Reading the interface between a minibinder and a GNAT acetyltransferase

The target is an acetyltransferase of the GNAT family from Bacillaceae, possibly a single domain of the full protein.

Target sequence: MIQQIKTIQTLPKATIEQLHALQQLSYTSEQQLLTIDPFPPLLETINALATSADALIIRLESGQIVGFLQYDSTREDVVINKLVVHPDYFRQGIGSDLLETLIEDKRNTSIQVETAAKNTPAIKLYQKYGFHKAAQFYAAEGLQLLRLVRP

The starting design, an 89-residue minibinder: SEEERRERLYKKYGGNGKVEEVEEGETPEEILKEILELYREDFKNDPETLKEIEEIAKSVKSEEDMSEAIRKLYDLFFNKMMKSGEALQ

Co-folded model of the target and the binder:
């Protein structure tokens, strides 16, 4: 089941706590994949998440939140800020379902995302859906990031 | 603005290094090569879809054909994933 939320700020505290717990699991898996310590996304607090103006697409399985896509659509282009999948649900098409939902809803709008250059599974997923490399950036500890754009 | 985007990246990924754009985008040739590799792997057990992919690849005679081939490949992929036939226009 897919739910679309126009702004995180309207969600109940219990839902925010579930989303934060889920992103901690996903970021921990990503940290291991990237072999990086520290991994600053793990430092985001529940309050920082709760006060975000971003929108969400949430994927539920039997009432459990198993993934979400967080994005900013307040500008001419759409920016994906998070694509989070519960590690126990990897390779079940949840990331694809979330991304397809966004693309269908925003089919006349350019979409951008930044992700770690070494996060090969995420990059391949985006590339399959029409994203391609547009730029690269360097963050903390020499972490290389890529910007991918779907025109 | 770009400054706001840089601040968001810095806040999310941390550090005191500057977040600065270093490289430009991929060429149509690079994009075509990458998506063909990805789609051939995804549909390796679907011979009819693989045939459609190869027909699009063979239609490329010049650089001018690459953008259209890329578009056709994306349309093919999206149609197969959505499976409604009405999801793409």
């Amino acid at each position: 089941m897919i739910q679309q939320i126009k702004t995180i700020q309207t969600l109940p505290k219990a839902t925010i706590e579930q989303l934060h717990a889920l992103q901690q699991l996903s970021y921990t898996s990503e940290q291991q994949l990237l072999t990086i310590d520290p991994f600053p996304p793990l430092l985001e607090t529940i309050n920082a998440l709760a006060t975000s103006a971003d929108a969400l697409i949430i994927r539920l399985e039997s009432g459990q939140i198993v993934g979400f896509l967080q994005y900013d659509s307040t500008r001419e282009d759409v920016v994906i800020n998070k694509l989070v999948v519960h590690p126990d649900y990897f390779r079940q098409g949840i990331g694809s379902d979330l991304l397809e939902t966004l693309i269908e809803d925003k089919r006349n709008t350019s979409i951008q995302v930044e992700t770690a250059a070494k996060n090969t599974p995420a990059i391949k997923l985006y590339q399959k859906y029409g994203f391609h490399k547009a730029a690269q950036f360097y963050a903390a500890e020499g972490l290389q990031l890529l910007r991918l754009v779907r025109p | 603005s770009e400054e706001e985007r840089r601040e968001r990246l810095y806040k999310k990924y941390g550090g005191n290094g500057k977040v600065e754009e270093v490289e430009e985008g991929e060429t149509p040739e690079e994009i075509l090569k990458e998506i063909l590799e990805l789609y051939r792997e995804d549909f390796k057990n679907d011979p009819e879809t693989l045939k459609e992919i190869e027909e699009i690849a063979k239609s490329v005679k010049s650089e001018e054909d690459m953008s259209e081939a890329i578009r056709k490949l994306y349309d093919l992929f999206f149609n197969k994933m959505m499976k409604s036939g009405e999801a793409l226009q």

The site spans strands and neighbouring helices. The binder's first helix lies near target P41, E114 and L145, a long binder loop follows the target strand around K133 to F137, and the binder's second and fourth helices meet the target helix carrying K128. All structures and binding outcomes here come from computation, not measurement. Each trial edits the best design so far and is compared with it.

Trial 1. What is the expected affinity change for E24I?

Result: An increase. Binder E24, in the loop, only grazes target A134. Isoleucine rests against the target strand from K133 to Q136 and forms a backbone hydrogen bond with A134. Its branched, nonpolar side chain probably suits strand pairing. The edit is carried forward.

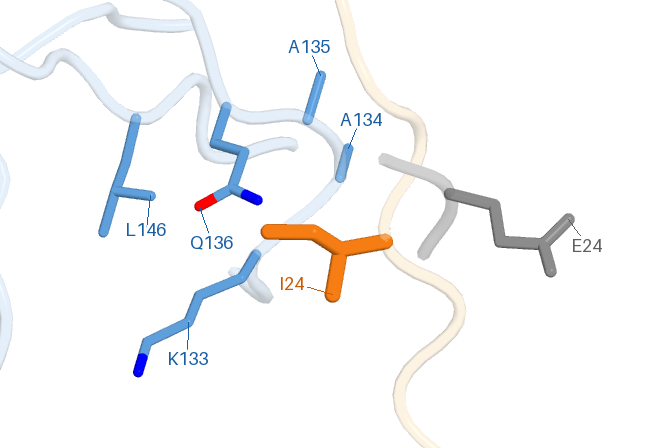
E24I, with the old side chain in gray, the new one in orange, and target K133 to Q136 and L146 in blue. These views use one predicted model apiece and draw its polar contacts as dashes; the text counts only contacts that most of the models share.

Trial 2. After R5G, does predicted binding go down?

Result: No, it stays level. Binder R5 sits near the like charge of target R147, while glycine makes no lasting contact. Any relief from repulsion may be offset by glycine's poor fit in a helix. The edit is not kept.

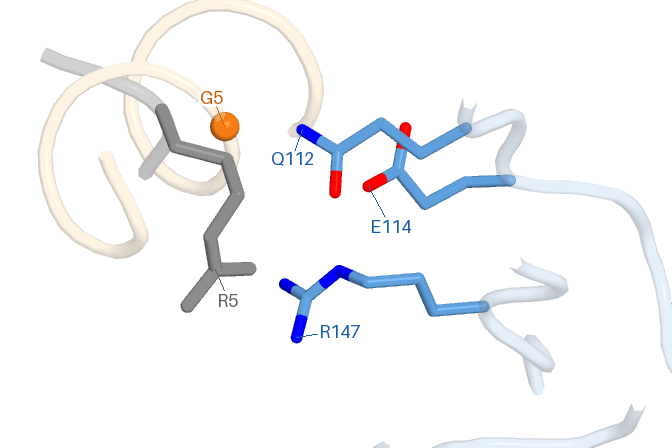
R5G with target Q112, E114 and R147.

Trial 3. Is V22A/I24E harmful or helpful?

Result: Very harmful, the prediction suggests. Both binder positions had backbone hydrogen bonds to the target strand, at Q136 and A134, and the variant cannot be placed reliably. Since I24E merely restores the starting residue, losing the strand-friendly valine may add to the damage.

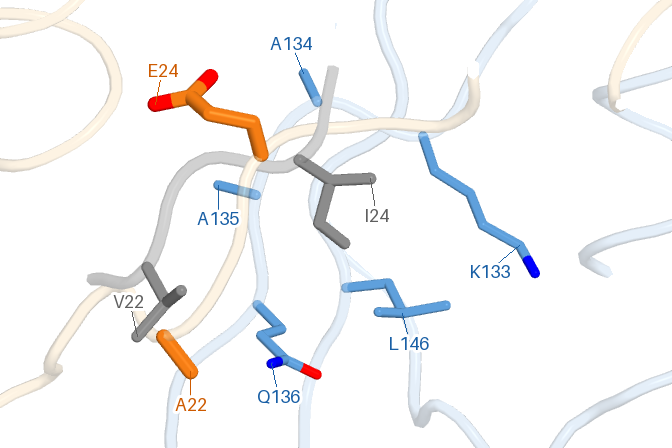
V22A/I24E laid onto the earlier pose, with target K133 to Q136.

Trial 4. Is Y13E/I31K something I'd regret ordering?

Result: Probably; predicted binding gets far worse. Binder Y13 had nestled among target P41, L143 and L145, and binder I31 against target H132. No dependable pose remains. Charges likely suit these packing sites poorly, though either edit could be responsible.

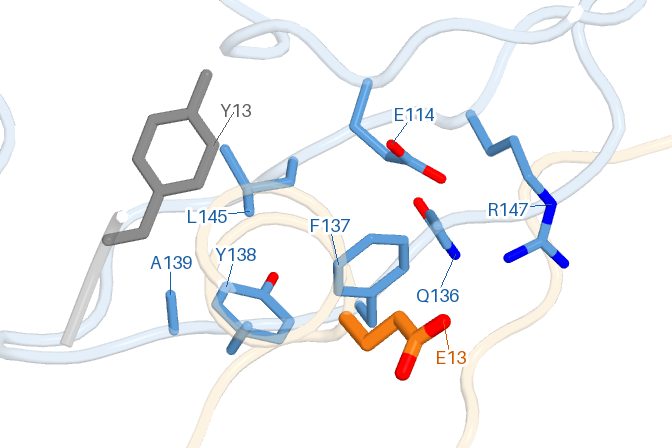
Y13E laid onto the earlier pose, with target E114, F137 and L145.

Trial 5. If the binder carried D42I, would its modelled binding get stronger?

Result: No, it would weaken greatly. Binder D42, in the second helix, forms a salt bridge with target K128. Isoleucine still touches that lysine but cannot pair with its charge, the likely cause. A new salt bridge from binder R5 to target D77 does not compensate.

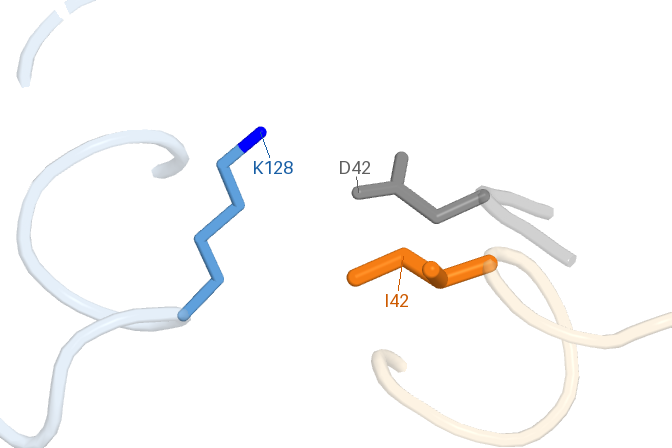
D42I with target K128.

Trial 6. Should L9I/F77Y be avoided?

Result: No, it boosts predicted binding. The partners are unchanged: target E114 and F137 for binder I9, and target K128 and Y129 for binder Y77. Elsewhere, binder R5 and F78 gain contact with target R147 and E100 respectively, while binder L38 leaves target Q127. The fit may shift subtly, but neither edit can be credited alone. Both are carried forward.

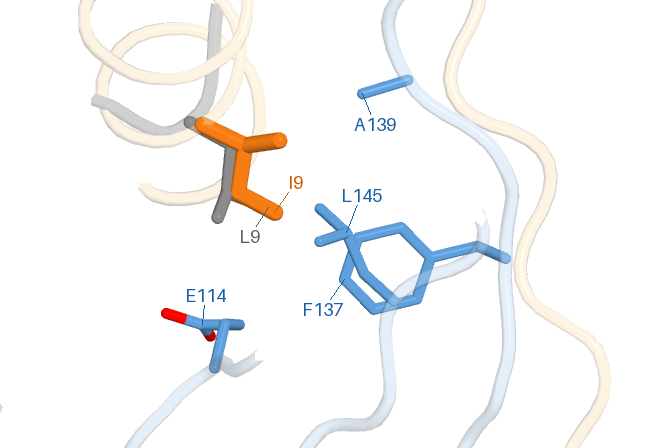
L9I with target E114, F137, A139 and L145.

Trial 7. What is the expected affinity change for E86K?

Result: None to speak of. This position in the binder's fourth helix holds no steady contact with either charge, which probably explains the indifference. The edit is dropped.

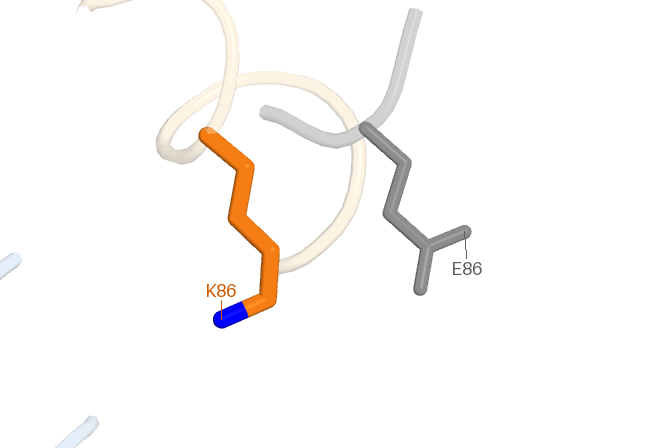
E86K, with the old binder laid onto the new pose and no target residue close enough to draw.

Trial 8. Does modelled binding fall after N16K/M82K?

Result: No, it holds level. Binder loop position 16 stays clear of the target. Binder M82 had skimmed target E100, and lysine forms a salt bridge with target E104 instead. Binder G14 also gains a backbone hydrogen bond with target A140. New contacts need not bring a net gain, and the pair is not kept.

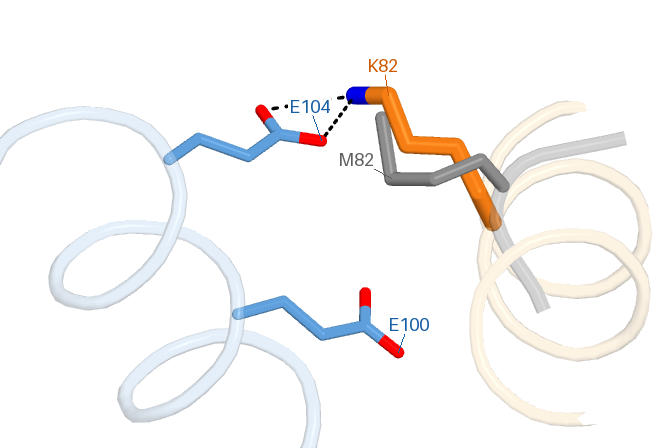
M82K with target E100 and E104.

Trial 9. Does K12Y/I24L/E34Y/D42S help or harm?

Result: It harms predicted binding severely. Binder L24 preserves the strand contacts, but binder Y12 loses lysine's hydrogen bond to the backbone of target N81 and hardly reaches target Y27 and P41. Binder Y34 trades a hydrogen bond with target Q127 for packing. Binder S42 offers target K128 a hydrogen bond in place of the salt bridge, a plausible contributor given trial 5.

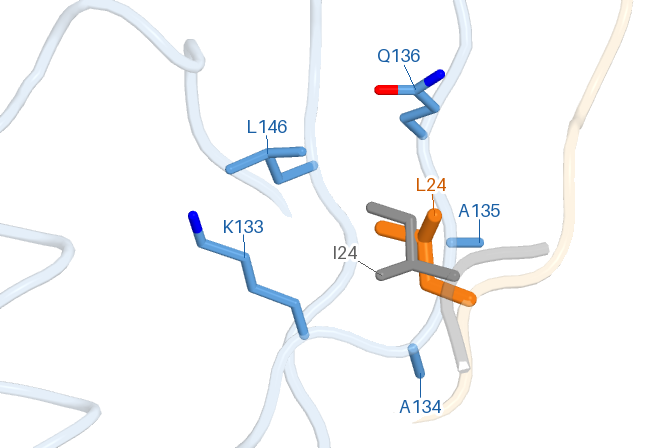
I24L with target K133 to Q136 and L146.

Trial 10. Would I regret ordering G14M?

Result: Probably; modelled binding gets much worse. Binder G14, just past the first helix, lightly touches target P40, A139 and A140. With methionine, no reliable pose emerges. There may be no room for a side chain, or the loop may need glycine's backbone freedom.

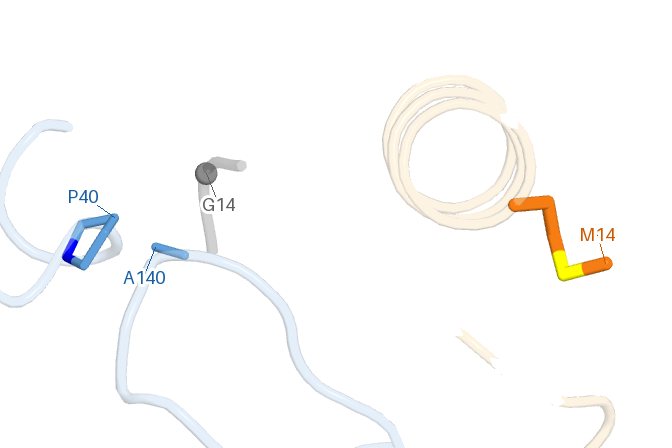
G14M laid onto the earlier pose, with target P40 and A140.

Trial 11. With E4D/K18W/I24Q/L38Y, would predicted binding get stronger?

Result: No, it would weaken sharply. Binder D4 keeps the salt bridge to target R75, binder W18 reaches target F137, and binder Y38 hydrogen bonds to target Q127. However, binder Q24 loses the snug fit and backbone bond at the target strand, and binder D42 packs less against target K128. These losses may outweigh the gains.

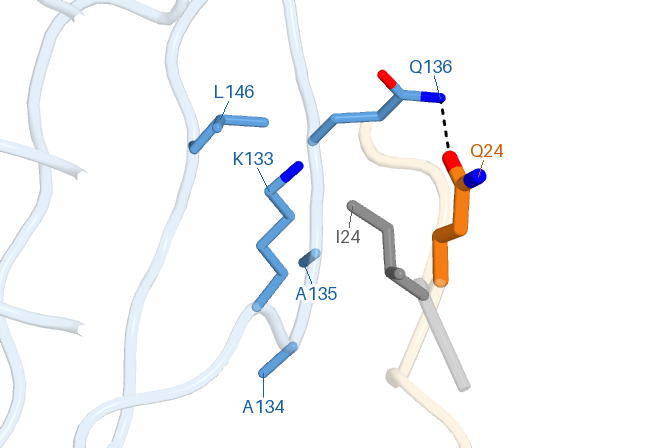
I24Q with target K133 to Q136 and L146.

Trial 12. Should K12F/I24D/E26D/Y39A be avoided?

Result: Yes, expected binding drops steeply, leaving no trustworthy pose. The original residues hydrogen bonded to the target backbone at N81, A134, K133 and K128 respectively. Phenylalanine and alanine lack the polar groups for such side-chain bonds, but the blame cannot be divided among the edits.

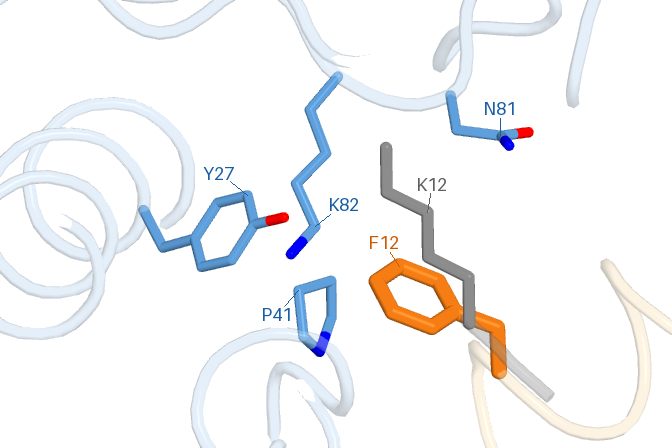
K12F with target Y27, P41, N81 and K82.

Trial 13. What affinity change is expected for R8W/V19G/I31M/Y74E?

Result: Essentially none. Binder W8 gives up arginine's salt bridge with target E114 and leans on target N81, while binder G19 loses valine's contact with target F137. Binder M31 still meets target H132, and binder E74 hydrogen bonds to it. Losses and gains may cancel, and the set is not kept.

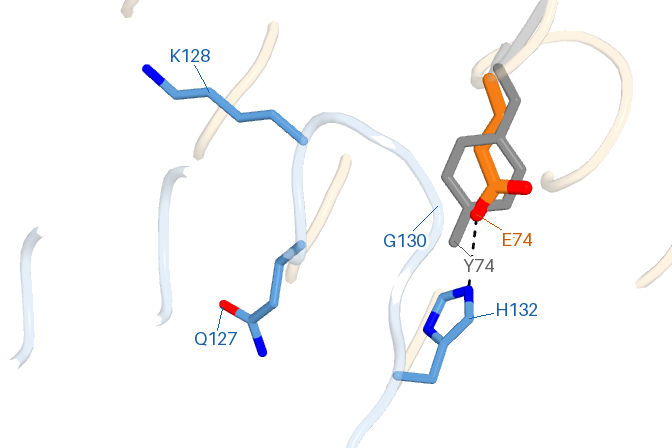
Y74E with target Q127, K128, G130 and H132.

Trial 14. After N16K/K18E/E20I/E34T, does predicted binding go down?

Result: No, it goes up instead. Binder positions 16 and 18 stay off the target, position 20 still just brushes target Q136 and F137, and position 34 loses its hydrogen bond to target Q127. Binder G14 gains the backbone bond with target A140, but that brought no benefit in trial 8. The contacts do not explain this result. All four edits are carried forward.

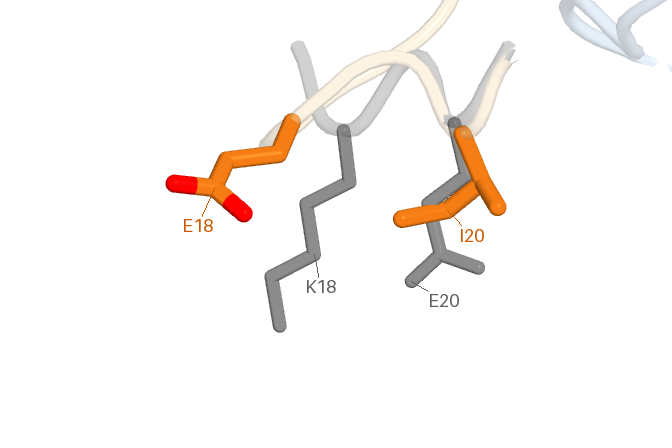
E20I and K18E, with no target residue close enough to draw.

Trial 15. Is M82K/E86K harmful or helpful?

Result: Neither, according to the prediction. Binder K82 exchanges methionine's contact with target E100 for a salt bridge to target E104, and binder K86 stays free. Exposed charge pairs often gain little, because water already solvates them well. Neither edit is kept.

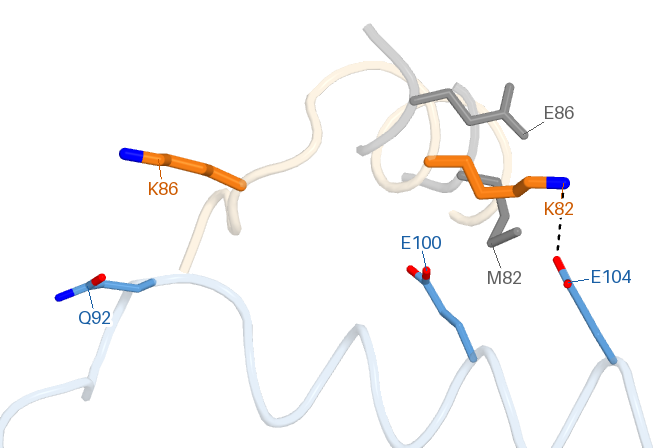
M82K/E86K with target Q92, E100 and E104.

Trial 16. Is R5Q/V22L/E26Y/Y39E an order I'd regret?

Result: Probably; predicted binding is far worse, and the binder has no reliable placement. Binder R5 had lain against target R147, while binder V22, E26 and Y39 bonded to the backbone of target Q136, K133 and K128. Since R5G was tolerated, suspicion falls mainly on the other three edits.

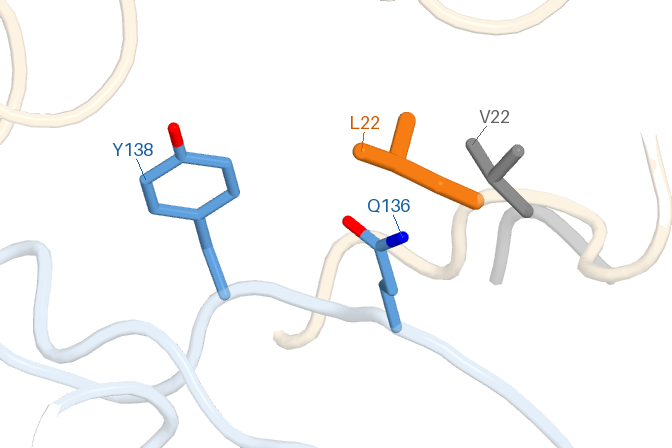
V22L with target Q136 and Y138.

Trial 17. Would I35A strengthen computed binding?

Result: No, it would stay about the same. Binder I35, in the second helix, scarcely reaches target Q127, so alanine apparently has little to lose. Binder L38 picks up contact with that glutamine. The edit is not kept.

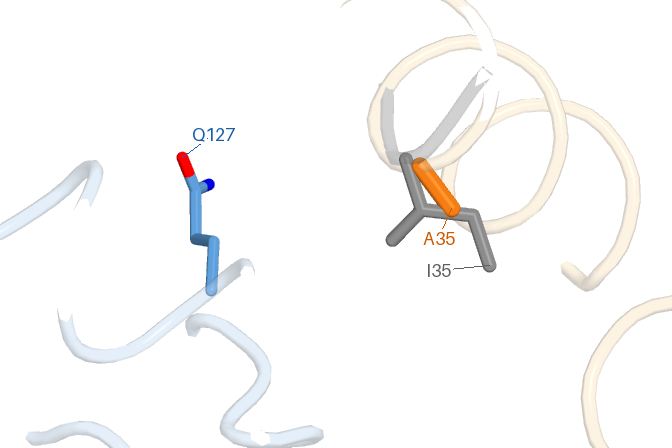
I35A with target Q127.

Trial 18. Should Y13I/Y74N be avoided?

Result: Yes, predicted binding drops. Binder I13 keeps target L145, reaches target G142 and gains a backbone bond with target L143, but loses target P41. Binder G14 also loses its bond to target A140. Binder N74 loosens from target G130 and no longer hydrogen bonds to target H132. The smaller side chains may fill these sites less well.

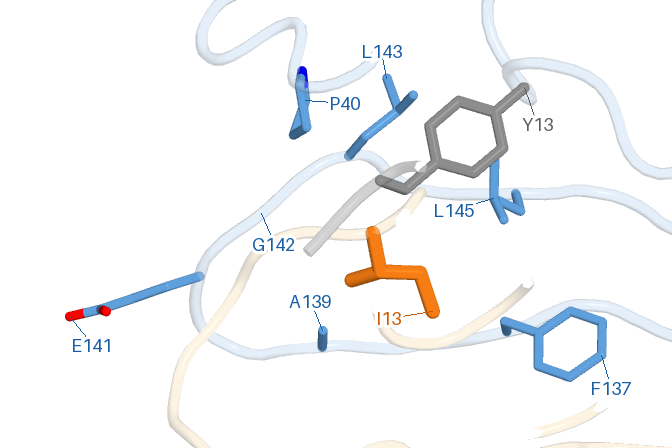
Y13I with target P40, F137, G142, L143 and L145.

The best design overall comes from trial 14. It carries L9I/N16K/K18E/E20I/E24I/E34T/F77Y and is predicted to bind far better than the start, with a confidently modelled interface.

Final sequence: SEEERRERIYKKYGGKGEVIEVEIGETPEEILKTILELYREDFKNDPETLKEIEEIAKSVKSEEDMSEAIRKLYDLYFNKMMKSGEALQ

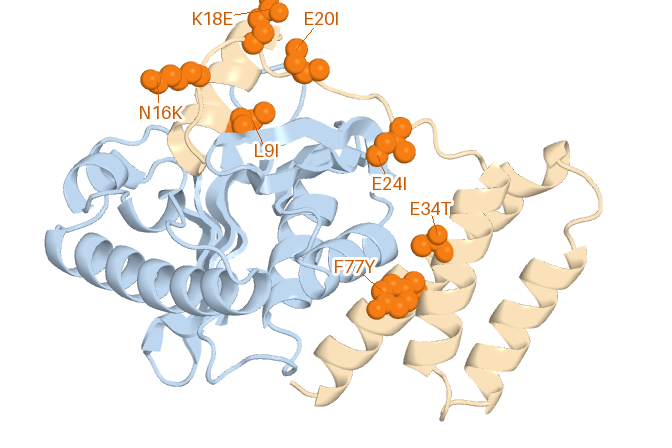
The final complex, with the target in pale blue, the binder in pale orange, and side chains that differ from the start as orange spheres.

What does this target want? The predictions favor a binder loop that pairs with the target strand from K133 to Q136, with nonpolar isoleucine at binder position 24 and probably valine at 22. They also favor aspartate at binder position 42, facing target K128, and glycine at 14, beside target A140. Single edits support the choices at 14, 24 and 42.

Grouped edits suggest, less firmly, keeping binder Y13 in the nonpolar patch of target P41, L143 and L145, and binder K12, E26 and Y39 for their hydrogen bonds to the target backbone. Binder I9 and Y77 are favored as a pair. The predictions argue against bulk at binder position 14, polar or acidic residues at 24, and losing the negative charge at 42, and they give little reward for lysines at 82 and 86.